Designing an antibody Fv against a MoaD/ThiS family protein

The target was a MoaD/ThiS family protein from a Spirochaetota bacterium.

Target sequence: MLITVHLFGSLQRFSQPDTPGIRKMDVPKGSRVEDLIKMLKTKDREVVASAINSKTCPFDKELQDGDDVFLITALGGG

Starting Fv, with heavy chain (HC) and light chain (LC) each numbered sequentially: VH: EVQLQESGAELMKPGASVKISCKATGYDITDHDMEWIKQRPGHSLEWIGEIDPEDGDTYYNEKVKGKVTFTADASSNTAYMQLSSLTSEDSAVYYCARRSFGIFYWGQGTTLTVSS VL: DIELTQSPATLSVTPGDSVSLSCRASQSVSYNLHWYQQKSHESPRLLIKYISSRESGIPSRFSGSGSGTDFTLSINSVETEDFGVYFCQQANGDAVTFGGGTKLDIK

Structure prediction before any mutation:
Amino acid sequence: MLITVHLFGSLQRFSQPDTPGIRKMDVPKGSRVEDLIKMLKTKDREVVASAINSKTCPFDKELQDGDDVFLITALGGG
Amino acid sequence: EVQLQESGAELMKPGASVKISCKATGYDITDHDMEWIKQRPGHSLEWIGEIDPEDGDTYYNEKVKGKVTFTADASSNTAYMQLSSLTSEDSAVYYCARRSFGIFYWGQGTTLTVSS
Amino acid sequence: DIELTQSPATLSVTPGDSVSLSCRASQSVSYNLHWYQQKSHESPRLLIKYISSRESGIPSRFSGSGSGTDFTLSINSVETEDFGVYFCQQANGDAVTFGGGTKLDIK
Repeated sequence: MLITVHLFGSLQRFSQPDTPGIRKMDVPKGSRVEDLIKMLKTKDREVVASAINSKTCPFDKELQDGDDVFLITALGGG
Repeated sequence: EVQLQESGAELMKPGASVKISCKATGYDITDHDMEWIKQRPGHSLEWIGEIDPEDGDTYYNEKVKGKVTFTADASSNTAYMQLSSLTSEDSAVYYCARRSFGIFYWGQGTTLTVSS
Repeated sequence: DIELTQSPATLSVTPGDSVSLSCRASQSVSYNLHWYQQKSHESPRLLIKYISSRESGIPSRFSGSGSGTDFTLSINSVETEDFGVYFCQQANGDAVTFGGGTKLDIK
């Protein structure tokens, strides 16, 4: 199933080259938000919140085909 | 089954050093940060800090800076915590825990007794 | 650091009573608020993750609620096996912190 991942802050380094802040990911049926984070090969603590379709959700929320997933990092001057 | 096995209970004298081990089975320790937690008798849980076993990066609670050192050995799937210059205030149960998206999955604990 | 304040410190109940345990954060922790049970001489056991998601194998009499800074663990019809200490934990800040715990005692 195809998921659109919206990447903020330091996570923007995982963007597709032609679409800053966005990465489209094809994931198995039954995948969860936490599975997207693992596939990005980032430390789980870098992601502090997630949302699906503008509603915040826990990291164990199951994904559906075509979801818009937002991954939020801590703000700060590093 | 994911399991964390800590080394056995320790009886130590003041001024000594001790190294507590935490062996993981059922997963590769390089996939998750390893957390360390202290619990004195009758007290709450105190987070000591964490290590990323993949690159050895560490974060220590400011209160224990200079007291503890974390290491990890990916080839043995084992994390370690060393406590130095032991005092009676170091007498506690020490837990390791696997961190998964902020959630801790705990080992059985290691009892450290520092007695004069 | 984000401070977690649990209340009450001790709660004495008879089996069959229903109880609510409070955890208050000094600032927002988003969904990164978890609850653990610790029985005497045991390590902590995960009960509730992400405020309200019950861990596999945890009885349905346990539930979590709240948002932002104000969180509750509820136990409907306490059983004798439920006596012990309950901790909340947050991992939203740079440092992980735990609440001081609520001891659930038999009356």

Every structure and outcome described here came from computational prediction, and no affinity was measured.

Round 1. HC His32Arg, in CDR-H1, left predicted affinity essentially unchanged. The histidine had made no steady contact with the target. The arginine formed a salt bridge with target Asp44 but also brought its positive charge near target Lys38, so attraction and repulsion may have cancelled. The starting design remained the baseline, the best design so far.

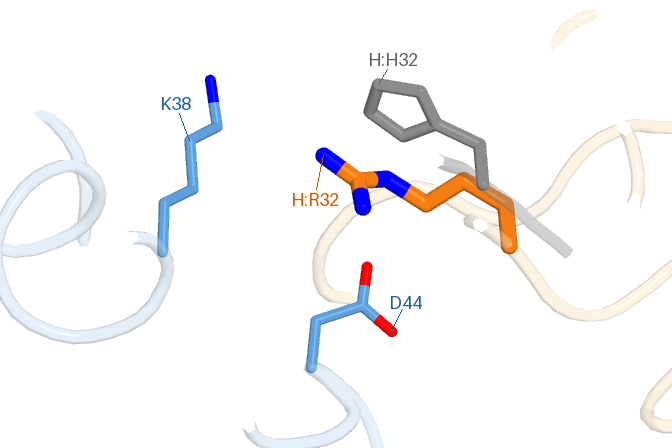
HC His32Arg beside target Lys38 and Asp44, with the old side chain in gray, the new one in orange and target residues in blue. Only one of the repeated predictions is pictured each time, with dashes for its possible hydrogen bonds; the text follows the consensus of the predictions, so the two can differ.

Round 2. HC Arg99Tyr/Phe101Gln with LC Tyr31Met ranked far lower. In the baseline's CDR-H3, Arg99 had sat near the like-charged target Arg45, while Phe101 lay against target Glu34, Ile37, Lys38, Asp44 and Phe59 and made a backbone hydrogen bond to Asp44. LC Tyr31, in CDR-L1, had covered target Thr56, Cys57 and Pro58 and hydrogen-bonded to the Thr56 backbone. The mutant could not be placed reliably on the target. Losing both aromatic rings was a plausible cause, but the mutations could not be judged separately, and none was kept.

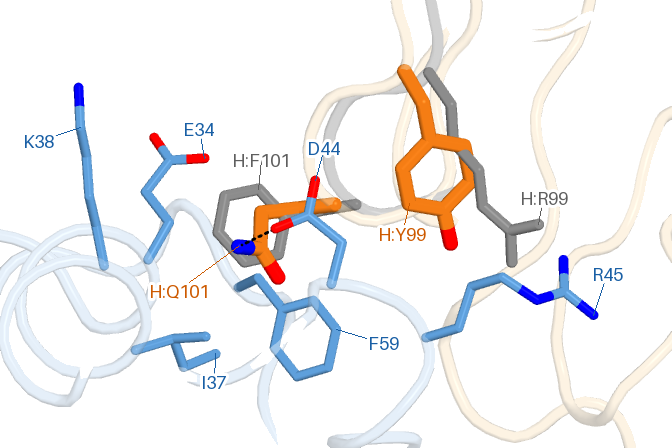
HC Arg99Tyr/Phe101Gln with target Glu34, Ile37, Lys38, Asp44, Arg45 and Phe59.

Round 3. With HC Asp55Tyr/Tyr59Trp/Phe101His, predicted binding was much weaker. Asp55, in CDR-H2, had formed a salt bridge with target Lys43, and HC Tyr59 had only grazed target Arg45. Again no trustworthy arrangement of the complex emerged. This round and the last both put a more polar residue at HC 101, suggesting that the patch around target Ile37 and Phe59 needed a hydrophobic partner, though the lost salt bridge could also have mattered. The baseline stayed.

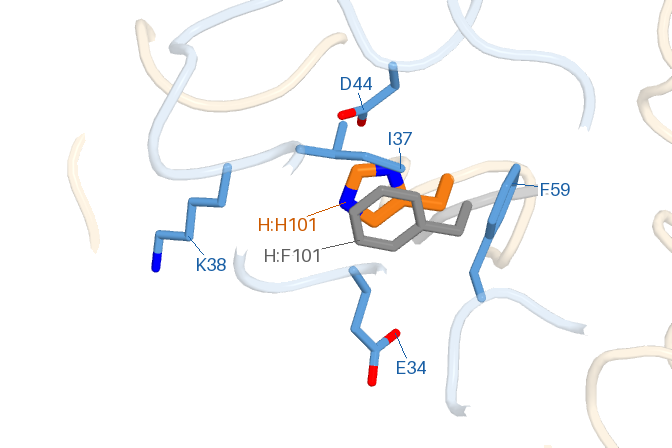
HC Phe101His with target Glu34, Ile37, Lys38, Asp44 and Phe59.

Round 4. HC Phe101Leu raised predicted affinity. Leucine kept the packing against target Glu34, Ile37 and Phe59 but gave up the contacts with Lys38 and Asp44. HC Asp33, in CDR-H1, now rested against target Asp44 and made a backbone hydrogen bond to it. The smaller side chain may have satisfied the hydrophobic patch while letting the neighboring loop settle closer. This design became the baseline.

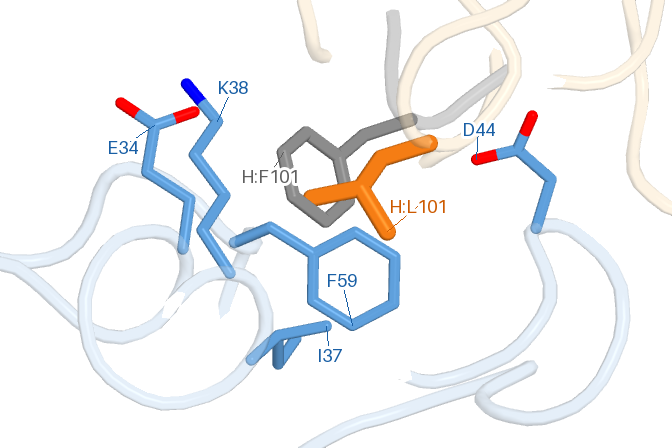
HC Phe101Leu with target Glu34, Ile37, Lys38, Asp44 and Phe59.

Round 5. HC Ser100Trp, in CDR-H3, came out ahead in the prediction. Serine had scarcely reached target Lys38 and Asp44, whereas tryptophan lay against Glu34 and Lys38 and hydrogen-bonded to Glu34. An indole offers both a broad face for the aliphatic parts of charged side chains and an NH donor, which probably suited this helical surface. The mutation was carried forward.

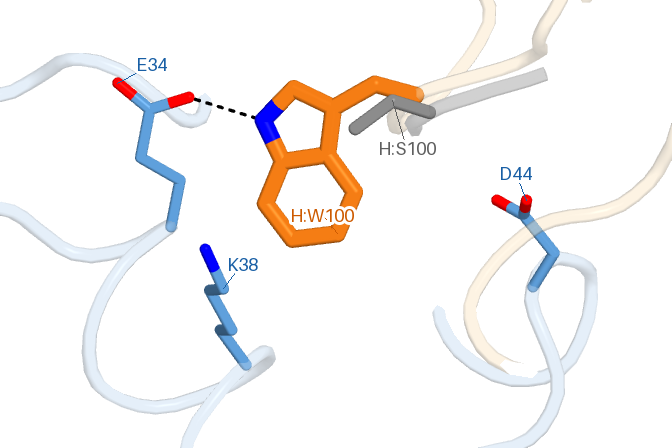
HC Ser100Trp with target Glu34, Lys38 and Asp44.

Round 6. The predicted effect of HC Arg99Lys was negative. Arginine had packed against target Arg45 despite their like charges, as flat guanidinium groups can. Lysine kept the repulsion without the packing. Next door, HC Trp100 gained contact with target Ile37 but lost its hydrogen bond and packing with Glu34. Arg99 may therefore have helped position the loop, and it was retained.

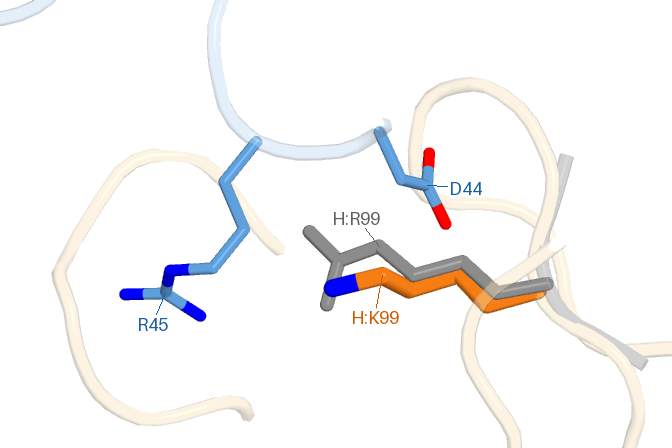
HC Arg99Lys beside target Asp44 and Arg45.

Round 7. LC Tyr31Asn/Tyr50His/Gly93Ala fell far behind in the prediction. Tyr31 had packed against target Thr56, Cys57 and Pro58, but asparagine only skimmed that region. Tyr50, in CDR-L2, had spanned target Pro58, Phe59 and Asp60, while histidine held on to Phe59 alone. Position 93, in CDR-L3, just brushed target Arg45 either way. HC Trp100 again traded target Glu34 for Ile37. Reduced aromatic cover over the Pro58 loop was the likeliest explanation, although no mutation was isolated. All were discarded.

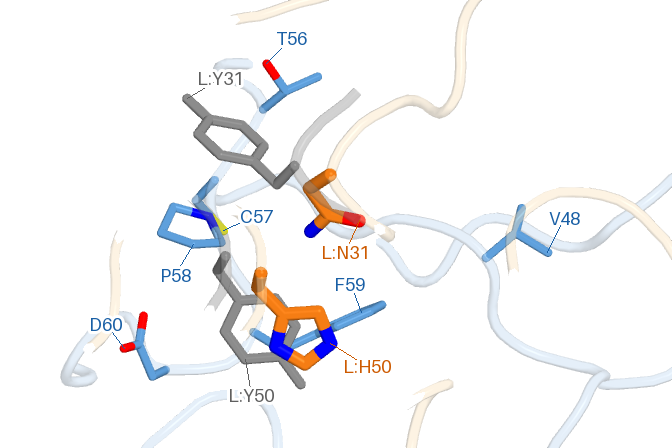
LC Tyr31Asn/Tyr50His with target Val48 and the Thr56 to Asp60 loop.

Round 8. For HC His32Arg with LC Asn32Gln/Asn92Leu, predicted binding was stronger. HC His32 had lightly touched target Asp44, and the arginine sat near Lys38 without the salt bridge of round 1. In CDR-L1, LC Gln32 just reached target Val48 and Phe59, where asparagine had made no steady contact. LC 92, in CDR-L3, grazed target Val48 before and after. These contacts did not explain the gain. His32Arg alone had been neutral, which hinted at the LC mutations, but that was on an earlier baseline. All three entered the new baseline together.

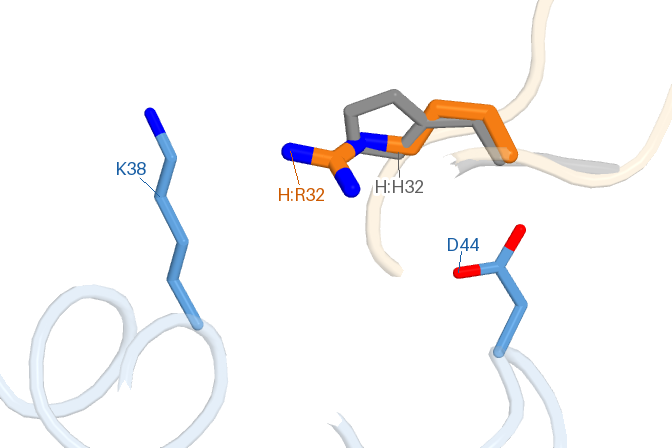
HC His32Arg beside target Lys38 and Asp44.

Round 9. LC Asp94Thr, in CDR-L3, ranked level with the baseline. Both residues hydrogen-bonded to target Arg45 through their own backbone, an interaction that needs no particular side chain. The negative charge apparently added little, and the mutation was not kept.

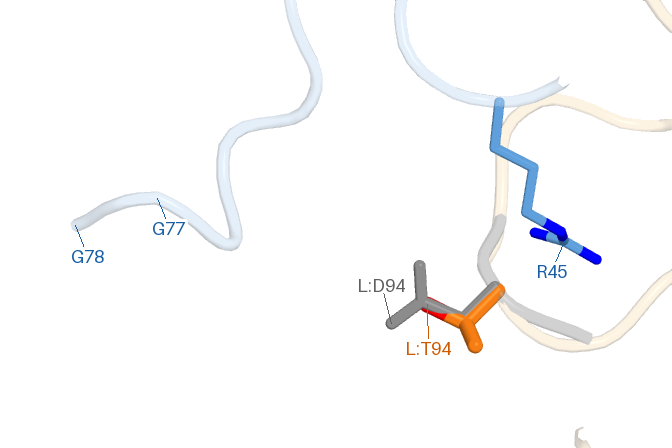
LC Asp94Thr with target Arg45, Gly77 and Gly78.

Round 10. HC Met34Phe, in CDR-H1, made no appreciable difference to predicted affinity. Neither side chain made steady contact with the target, a reminder that a residue can belong to a CDR without belonging to the interface. Methionine stayed.

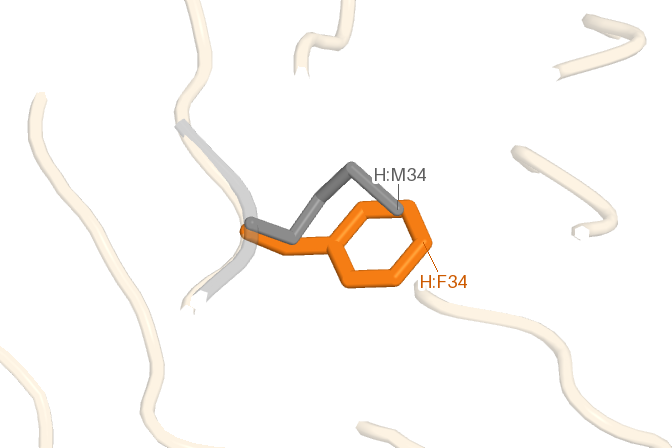
HC Met34Phe, with no target residue near enough to be drawn.

Round 11. HC Arg99Lys, now on the newer baseline, came out about even in the prediction. As in round 6, position 99 stopped packing against target Arg45, and HC Trp100 lost its hold on target Glu34. This time HC Tyr59 moved against Arg45, perhaps compensating. Those losses therefore did not always carry a net cost, but lysine brought no benefit on either baseline, and arginine remained.

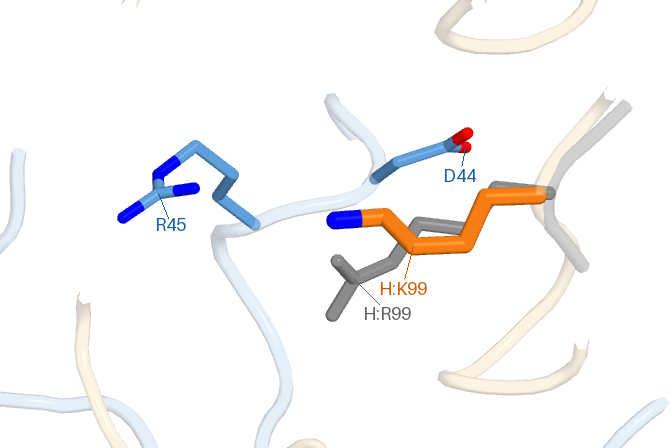
HC Arg99Lys beside target Asp44 and Arg45.

Round 12. Predicted affinity fell with LC Tyr31Ser. Tyrosine had packed against target Cys57 and Pro58, which serine could hardly reach. The HC contacts also shifted around target Asp44: Arg99 gained packing and a salt bridge and Leu101 a backbone hydrogen bond, while Asp33 lost its packing and backbone hydrogen bond. As a single mutation, this was the clearest evidence for a large side chain at LC 31, probably because a ring packs well against proline. Tyrosine was retained.

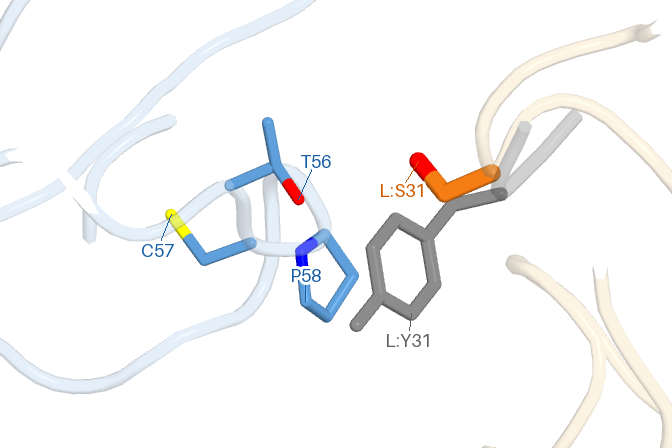
LC Tyr31Ser with target Thr56, Cys57 and Pro58.

Round 13. HC Glu50Asp/Asp52Trp with LC Tyr50Val ranked lower. In CDR-H2, the shorter Asp50 preserved the salt bridge to target Arg45 but not the packing, and Trp52 replaced a salt bridge to target Lys43 with packing alone. LC Val50 only brushed target Pro58, where tyrosine had covered Pro58 through Asp60. LC Ser53 also lost its hydrogen bond to target Asp60, and HC Trp100 its contacts with Glu34. New contacts from HC Asp33 and Arg99 to target Asp44, and from HC Tyr59 to Arg45, apparently did not compensate. Any of the mutations could have contributed, and the baseline was unchanged.

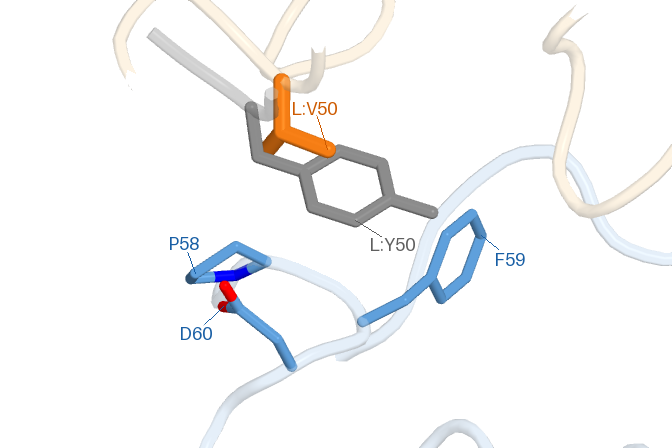
LC Tyr50Val with target Pro58, Phe59 and Asp60.

Round 14. The predicted effect of HC Asp31Arg, in CDR-H1, was neutral. Aspartate had made only glancing contact with target Asp44, and arginine found no steady partner. The position probably lay too far toward the rim for a charge reversal to matter. Aspartate stayed.

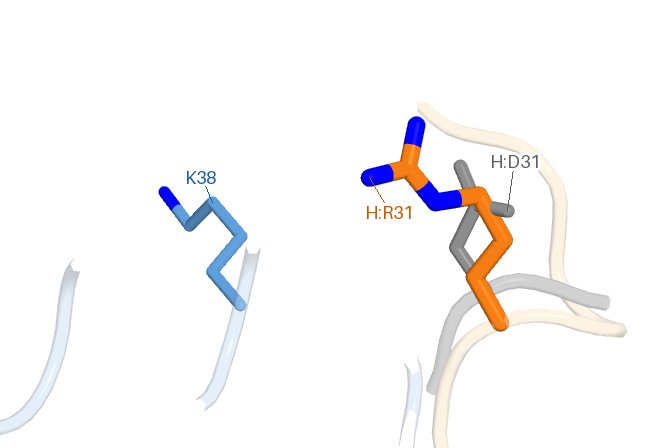
HC Asp31Arg with target Lys38.

Round 15. LC Asp94Asn left predicted binding about where it was. The backbone hydrogen bond to target Arg45 persisted, as it had with threonine, again suggesting that this position worked through its main chain. The mutation was not adopted.

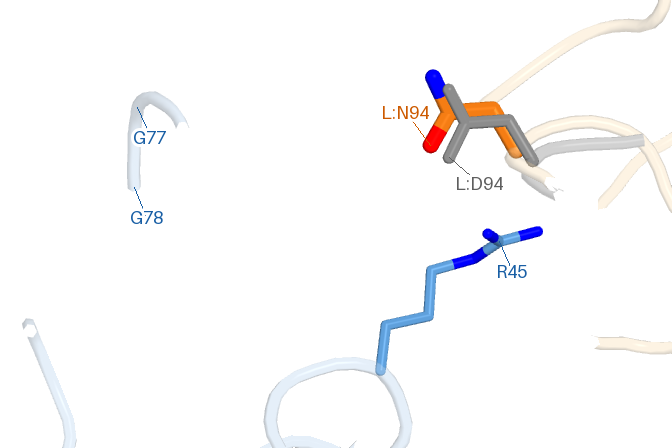
LC Asp94Asn with target Arg45, Gly77 and Gly78.

The best design was the baseline set in round 8, carrying HC His32Arg/Ser100Trp/Phe101Leu and LC Asn32Gln/Asn92Leu. It ranked far higher than the starting Fv, and its interface was predicted with moderate confidence.

Final sequence: VH: EVQLQESGAELMKPGASVKISCKATGYDITDRDMEWIKQRPGHSLEWIGEIDPEDGDTYYNEKVKGKVTFTADASSNTAYMQLSSLTSEDSAVYYCARRWLGIFYWGQGTTLTVSS VL: DIELTQSPATLSVTPGDSVSLSCRASQSVSYQLHWYQQKSHESPRLLIKYISSRESGIPSRFSGSGSGTDFTLSINSVETEDFGVYFCQQALGDAVTFGGGTKLDIK

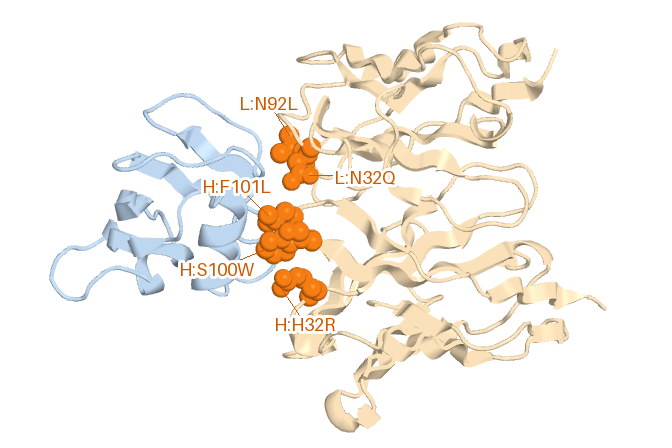
The whole final complex, with the target in pale blue, the binder in pale orange and side chains that differ from the start as orange spheres.

Against this target, the predictions favored a hydrophobic CDR-H3 tip: leucine at HC 101 against target Glu34, Ile37 and Phe59, and tryptophan at HC 100 lying on Glu34 and Lys38 with a hydrogen bond to Glu34. They also favored tyrosines at LC 31 and LC 50 over the target's Cys57 to Asp60 loop, although LC 50 was never changed alone. The target's basic loop residues were met by acids, with HC Glu50 pairing with Arg45 and HC Asp52 and Asp55 with Lys43. Arginine at HC 99 did at least as well as lysine, while HC 31, HC 34 and LC 94 tolerated the changes tried.

The predictions argued against shrinking LC Tyr31. On the less direct evidence of combined mutations, they also disfavored a smaller residue at LC 50, a polar residue at HC 101, and trading the CDR-H2 acids for bulky aromatics.